Substitutions in a minibinder against a Lentisphaera SUF system FeS assembly protein

The target was the SUF system FeS assembly protein from Lentisphaera.

Target sequence: MKNQLYQQTVLKHNREPRNYGDLDPCSHHAEGFNPLCGDEVKVYMQVENDEVKEIKFTGKGCAVSQASASIMTTALVGKKLDEARGQFNDFMKMASGEKQDPEGEIAAFAGISQFPSRVKCAVLSWQTFNAALEGADNTISTE

Starting binder sequence: NNVSPATLISNRITVVITLAPNRREMERMIARIEQAPSGAEAMARFREFYLTLSEQERREARDFLRANGVDTSSLDQ

Modelled complex:
């Protein structure tokens, strides 16, 4: 795996998170928690015309969860919902060790299965995004 | 330019520091490690962080570091 890409990407997105903040008004939102390591991610979206017009996040937690959230927002902004759901499914497969051809900065996480203790951290924001889209309760847990 | 043993070690152990519980702890540990005057001191400072990890996390860290050419024998003491 390209260790320098992973390291540089995680540090970059922790130091300068993309799309960090709340969003008001927003059409969809959810919160996610990982009680094992104390991660918290809130995702806010404005969805219009079947498209993610704007997406933002806030959160606390391990470096992996925060970097993953930041990268997710950059991958999903401007996407149609079907494409965004596809990217969610692809990321979940990659985190489990299946998908081998990710694009962009998501590729930095291609080796996350080498750190099994951090897979839940990496997927938390993506699961929170999915919950926000499906209109689920505003709070999810990775347990 | 000059790639010291401390720099080589720091590049590897900084990847493991991404296991930190929050950004503040991650940045604190990276700064301490990058400022180490030798690879031995970098490892000693990293060990402070390593000892806060669960046994599973310690195993993940050792496996990663060994796969990347870092001697982990000092971590088991």
């Amino acid at each position: 795996m390209k260790n320098q890409l992973y390291q540089q990407t995680v540090l970059k997105h922790n130091r300068e998170p993309r799309n960090y903040g709340d969003l008001d008004p927003c059409s969809h939102h959810a919160e996610g928690f990982n009680p094992l390591c104390g991660d918290e991610v809130k995702v806010y979206m404005q969805v219009e015309n079947d498209e993610v017009k704007e997406i933002k996040f806030t959160g606390k937690g391990c470096a992996v969860s925060q970097a993953s959230a930041s990268i997710m927002t950059t991958a999903l902004v401007g996407k149609k919902l079907d494409e965004a759901r596809g990217q969610f499914n692809d990321f979940m497969k990659m985190a489990s060790g299946e998908k081998q051809d990710p694009e962009g900065e998501i590729a930095a996480f291609a080796g996350i299965s080498q750190f099994p203790s951090r897979v839940k951290c990496a997927v938390l924001s993506w699961q929170t995004f999915n919950a926000a889209l499906e209109g689920a309760d505003n709070t999810i847990s990775t347990e | 330019n000059n790639v010291s043993p401390a720099t080589l070690i720091s590049n590897r152990i900084t990847v493991v520091i991404t296991l930190a519980p929050n950004r503040r702890e991650m940045e604190r540990m990276i700064a301490r490690i990058e400022q180490a005057p030798s690879g031995a001191e970098a490892m000693a400072r990293f060990r402070e962080f390593y000892l806060t990890l669960s046994e599973q996390e310690r195993r993940e860290a050792r496996d990663f570091l060994r796969a990347n050419g870092v001697d982990t024998s000092s971590l088991d003491q």

All structures and effects on binding described here came from computational prediction, and none was measured in a laboratory.

Trial 1. P21L scored below the starting design, which remained the current lead. The substitution replaced a rigid proline in the loop between the binder's first two helices with a more flexible, hydrophobic leucine. Neither design could be placed reliably on the target, so no particular contact could explain the drop.

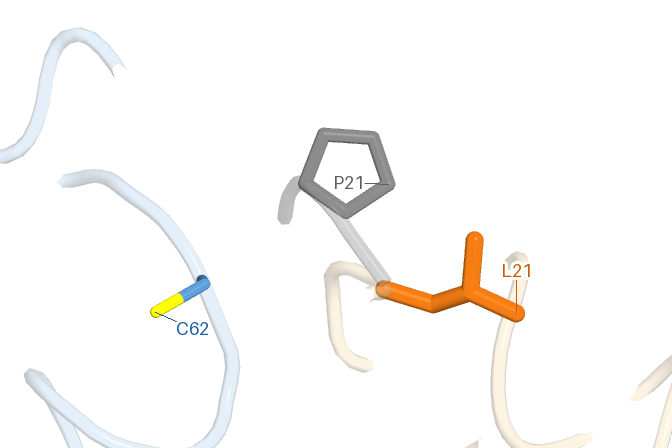
P21L in the binder near target Cys62, with the old side chain in gray, the new one in orange and the target residue in blue. In every panel, a dashed line is a polar contact in that particular model; some don't hold up in repeat predictions, and the text doesn't count them.

Trial 2. L19Q was predicted to destabilize the complex and was dropped. At the end of the binder's first helix, glutamine put a polar amide where leucine had offered a purely hydrocarbon side chain. A loss of hydrophobic surface may have mattered, but the binding mode was uncertain both before and after.

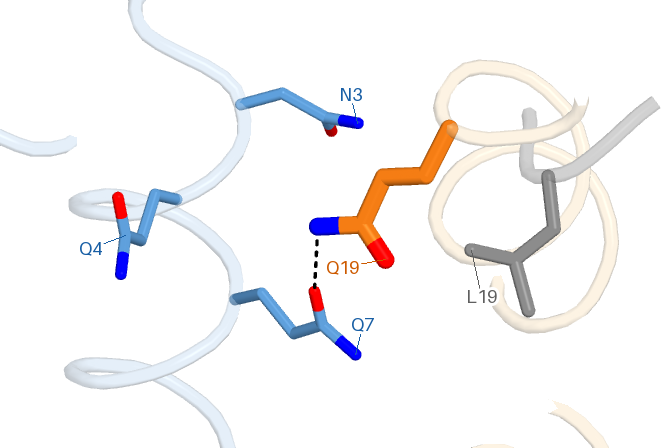
L19Q with target Asn3, Gln4 and Gln7, the old binder overlaid on the new pose.

Trial 3. Together, P21E and E27D scored below the current lead. The first put a negative charge in place of the binder's loop proline, and the second shortened an acidic side chain in its second helix by one carbon. Their effects could not be separated, and there was no dependable interface to inspect.

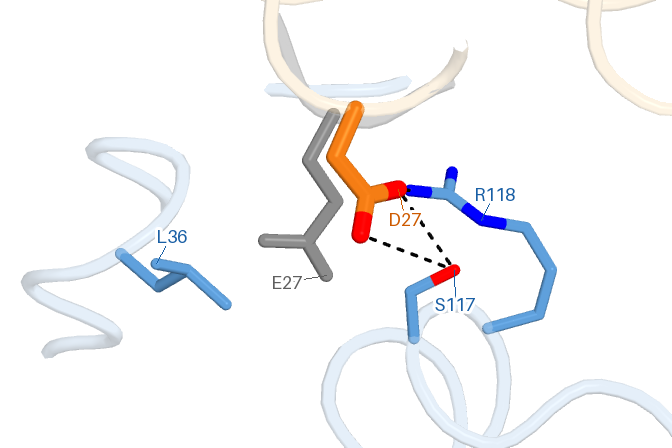
E27D with target Leu36, Ser117 and Arg118, the old binder overlaid on the new pose.

Trial 4. With L19E, the design again scored below the current lead. Glutamate resembles glutamine in shape but carries a charge, making it still more costly to bury. The binder's placement remained unresolved, although the two results together suggested that its position 19 preferred a nonpolar side chain.

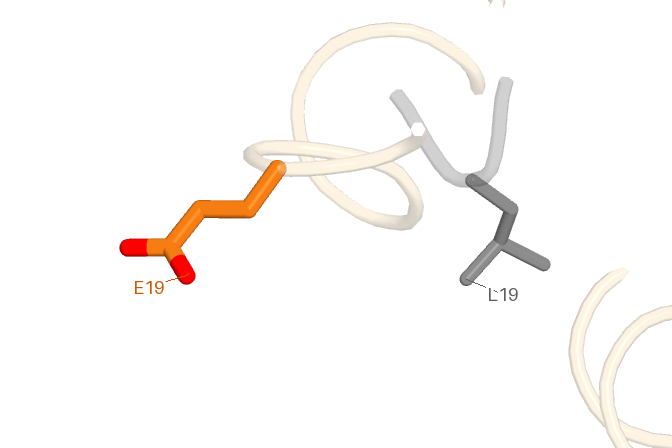
L19E, with the old binder overlaid on the new pose and no target residue near enough to draw.

Trial 5. N22D left the predicted stability of the complex about the same and was not adopted. Aspartate kept the size of the asparagine in the binder's loop while adding a negative charge. Both residues suit turns, which might explain the tolerance, but neither model gave trustworthy contacts.

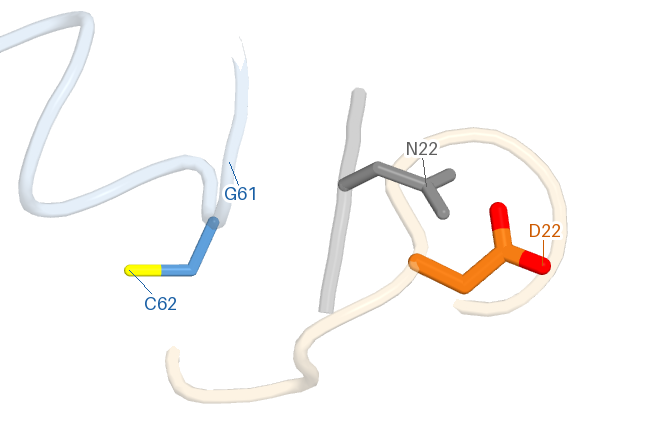
N22D in the binder beside target Gly61 and Cys62.

Trial 6. R23S was predicted to destabilize the complex. Near the start of the binder's second helix, it exchanged a long, positively charged side chain for a small hydroxyl-bearing one. Serine has less reach and favors helices less than arginine, but with the docking unsettled, the cause stayed unknown.

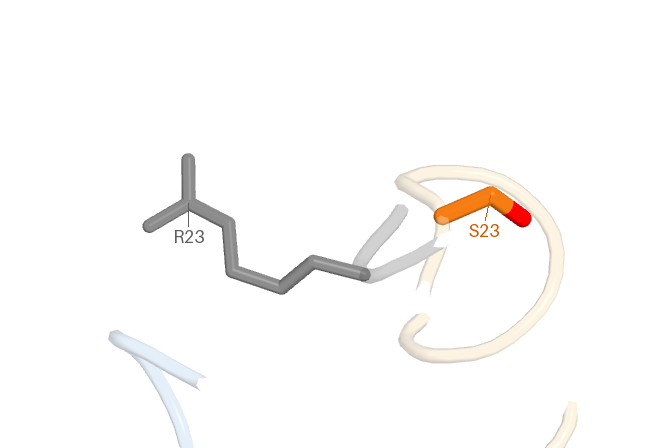
R23S, with the old binder superposed on the new pose and no target residue within drawing range.

Trial 7. I30R scored about level with the current lead, so the binder kept Ile30. Replacing a branched hydrophobic residue in the second helix with arginine was a substantial chemical change. Because neither version had a well-defined position on the target, the tie said little about what this site would need in a formed interface.

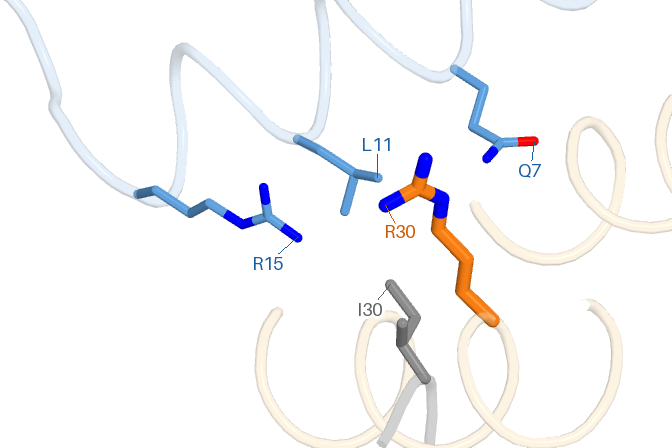
I30R in the binder with target Gln7, Leu11 and Arg15.

Trial 8. The combination of T18M and L19Q scored below the current lead. In the binder's first helix, methionine removed the threonine hydroxyl, while glutamine made the neighboring position polar. No reliable pose emerged. L19Q had already been unfavorable alone, so this result could not establish whether methionine did any harm.

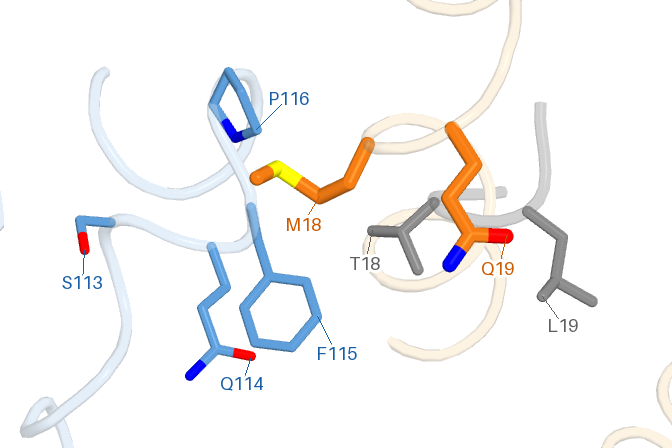
T18M and L19Q with target Ser113, Gln114, Phe115 and Pro116, the old binder overlaid on the new pose.

Trial 9. Pairing A20G with E27D was predicted to destabilize the complex. Glycine would be expected to loosen the binder's loop, and aspartate favors helices less than glutamate, but the models were too uncertain to support either explanation. E27D had now appeared in two unfavorable pairs without being tested alone.

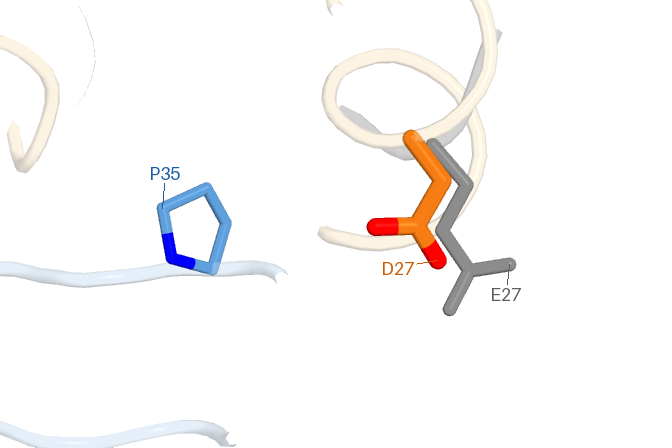
E27D with target Pro35, the old binder superposed on the new pose.

Trial 10. L19H with N22L scored below the current lead, still the starting design. The binder gained a polar ring at the end of its first helix and a hydrophobic side chain in the adjoining loop, and its orientation remained doubtful. The result fitted a preference for leucine at position 19, though N22L could also have been responsible.

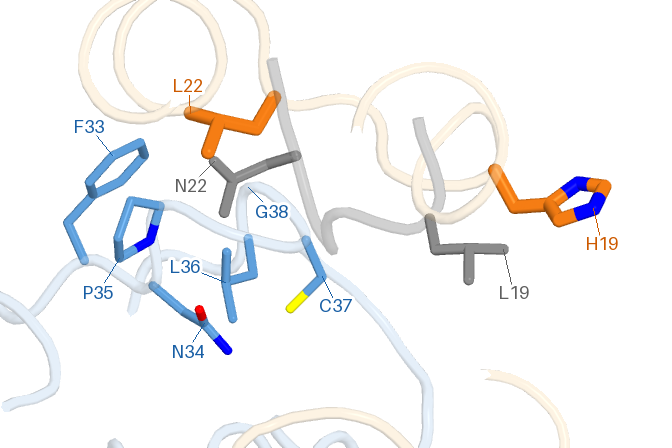
N22L and L19H with the target stretch from Phe33 to Gly38, the old binder overlaid on the new pose.

Trial 11. V15Y was predicted to stabilize the complex, and the variant became the current lead. The binder now took up a well-defined position, with Tyr15 in its first helix hydrogen bonding to the backbone of target Ala108. Tyrosine reaches much farther than valine and ends in a hydroxyl, so it plausibly supplied an anchor that valine could not. In this arrangement, binder Val16 rested against target Phe115, and binder Pro21 against target Arg118.

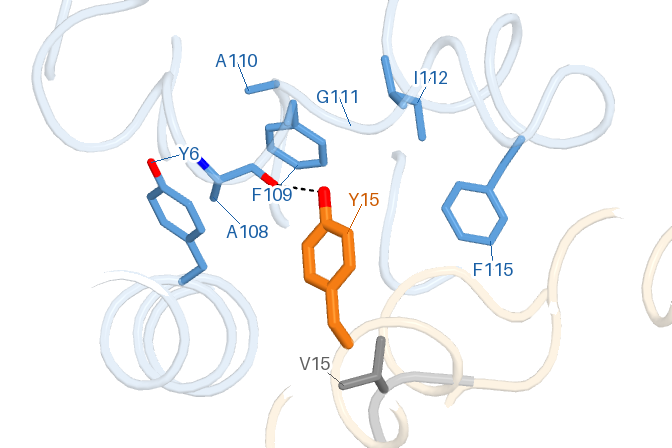
V15Y in the binder among target residues including Tyr6, Ala108, Ile112 and Phe115.

Trial 12. V16M and P21N together scored far below the current lead and were discarded. Binder Val16 and Pro21 had lain against target Phe115 and Arg118, respectively, and once both were replaced the binder could no longer be placed with confidence. The longer methionine may have fitted poorly beside the aromatic ring, or asparagine may have relaxed a loop that proline held in shape. The trial could not distinguish these possibilities.

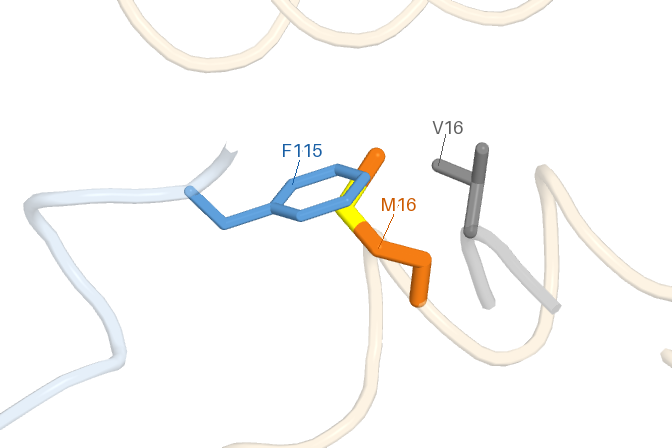
V16M beside target Phe115, the variant overlaid on the earlier design's pose.

Trial 13. Y15V combined with E57Y was predicted to destabilize the complex greatly. The reversion removed the binder tyrosine that had bonded to target Ala108, while E57Y put a bulky ring in the fourth helix, where glutamate had only grazed target Ser117 and Arg118. The defined pose disappeared. Given trial 11, losing Tyr15 probably contributed, but the share due to E57Y was unknown. The current lead kept Tyr15 and Glu57.

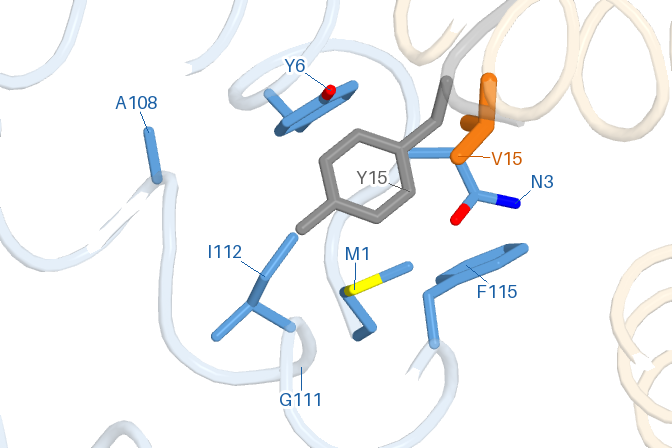
Y15V in the binder with target residues including Asn3, Tyr6, Ala108 and Phe115.

Trial 14. R12L scored above the current lead and was carried forward alongside Tyr15. Arg12, in the binder's first helix, had hydrogen bonded to target Asn3, whereas leucine made no persistent contact with the target. The pose shifted: binder Asn11 now bonded to target Asn3, and binder Ser10 to target Gln7 through both side chain and backbone. In exchange, binder Tyr15 lost its bond to target Ala108, and binder Val16 and Thr18 lost their packing against target Phe115 and Val10, respectively. The benefit therefore seemed indirect, perhaps because removing the long arginine let shorter polar residues pair with the target's amides.

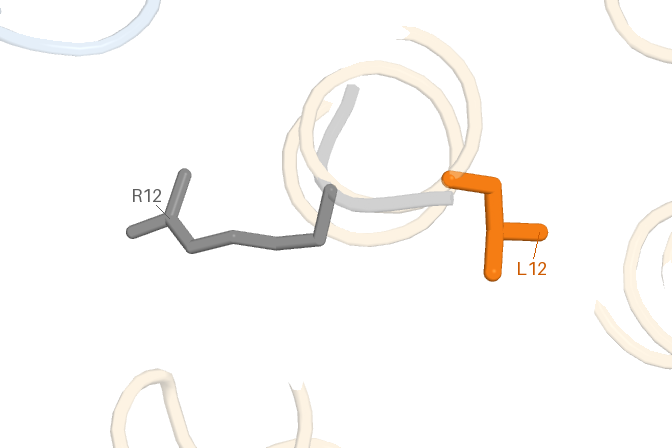
R12L, with the old binder overlaid on the new pose and no target residue close enough to show.

Trial 15. N22D, tried again in the new background, made little difference to predicted stability and was not kept. Both asparagine and aspartate in this binder loop only brushed target Gly61 and Cys62. The added charge found no partner, consistent with a position at the rim of the interface.

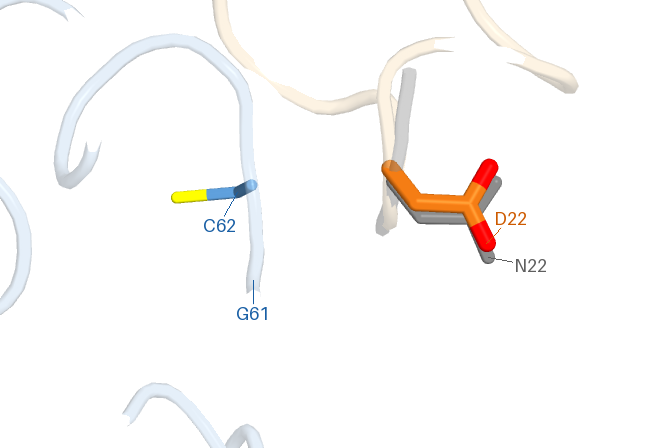
N22D in the binder next to target Gly61 and Cys62.

Trial 16. Y15V together with E25R scored far above the current lead, and both were carried forward with Leu12. Binder Val15 lay against target Phe115, as tyrosine had, while position 25 in the second helix had no lasting target contact as either glutamate or arginine. Elsewhere, binder Leu19 gained packing against target Phe115, binder Arg23 a hydrogen bond to the backbone of target Asn14, and binder Phe64 contact with target Gln114. Binder Thr14 lost its packing against target Asn3. With the tyrosine's hydrogen bond already gone, a smaller residue may have allowed a closer fit around target Phe115. The charge reversal at position 25 could also have acted indirectly, so neither substitution could take the credit alone.

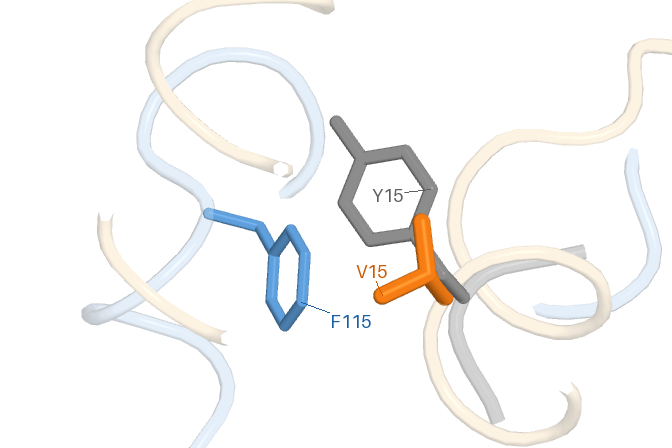
Y15V in the binder beside target Phe115.

Trial 17. R23D scored about the same as the current lead, which retained arginine. Binder Arg23 had hydrogen bonded to the backbone of target Asn14 and leaned against target Arg15, bringing like charges close together. Aspartate gave up that packing and removed the repulsion while still bonding to target Asn14. These changes may have roughly cancelled.

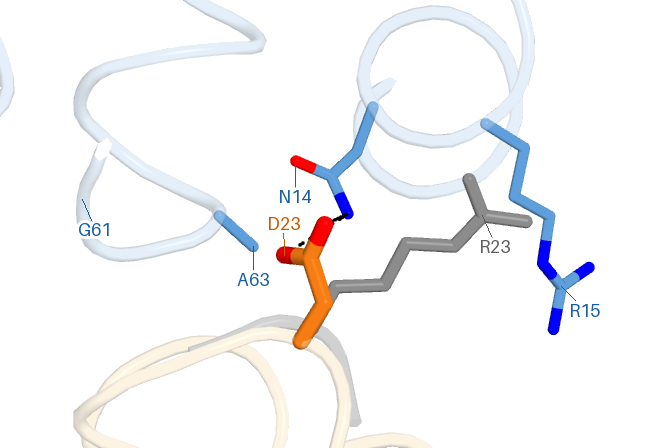
R23D in the binder with target Asn14, Arg15, Gly61 and Ala63.

Trial 18. E57G was predicted to leave the complex about as stable as before, and the current lead stood. Glu57, in the binder's fourth helix, had formed a salt bridge with target Arg118, whereas glycine kept no regular contact. The contacts alone did not explain the tolerance, though a salt bridge can contribute little when water competes for both charges.

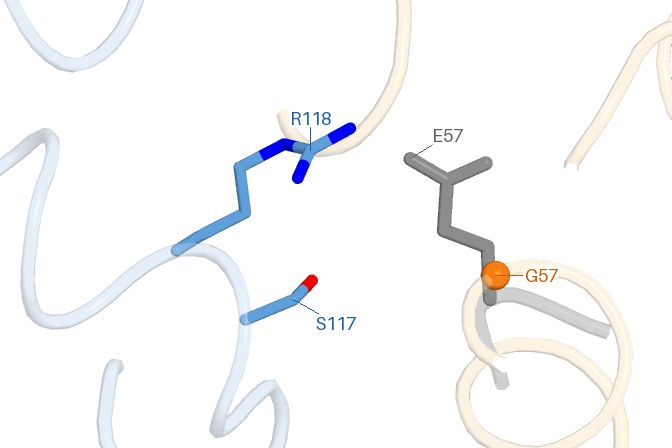
E57G in the binder with target Ser117 and Arg118.

The best design overall came from trial 16. It scored far above the start and had a confidently predicted interface. Because position 15 had returned to valine, it differed from the start only by R12L and E25R, neither of which made a lasting target contact.

Final binder sequence: NNVSPATLISNLITVVITLAPNRRRMERMIARIEQAPSGAEAMARFREFYLTLSEQERREARDFLRANGVDTSSLDQ

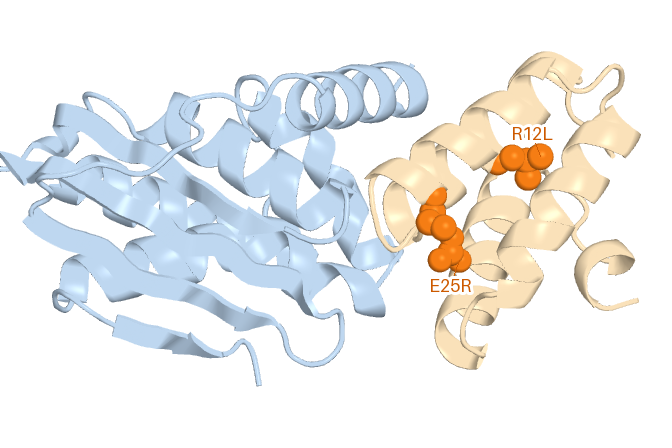
The whole final complex, with the target in pale blue, the binder in pale orange and the side chains that differ from the start as orange spheres.

The predictions favored a binder whose first helix met the target's polar groups with short hydrogen-bonding side chains. Binder Ser10 and Thr14 bonded to target Asn3 and Gln7, binder Asn11 to target Asn3, and binder Thr18 to target Tyr6. Hydrophobic residues lay alongside: binder Ile13 met target Gln7, binder Ile17 covered target Tyr6, Gln7, Val10 and Leu11, and binder Met26 and Ile30 also reached target Leu11. Most of these roles were read from the model without being tested individually.

Around target Phe115, the favored design gathered nonpolar surface from binder Val15, Thr18, Leu19 and Phe64, while the backbone of binder Thr18 and Leu19 hydrogen bonded to target Arg118. Acidic residues added polar contacts, with binder Glu60 bonding to target Ser117 and binder Glu27 pairing with target Arg15. Binder positions 22 and 23 tolerated aspartate, and position 57 tolerated glycine.

The predictions argued against polar replacements for binder Leu19, replacing Pro21 and serine at position 23, although most of that evidence came from uncertain poses. They preferred leucine to arginine at binder position 12. At position 15 the choice depended on context: tyrosine helped when it could reach the target backbone, but the best-scoring arrangement, with Leu12 and Arg25 present, had a compact valine against target Phe115.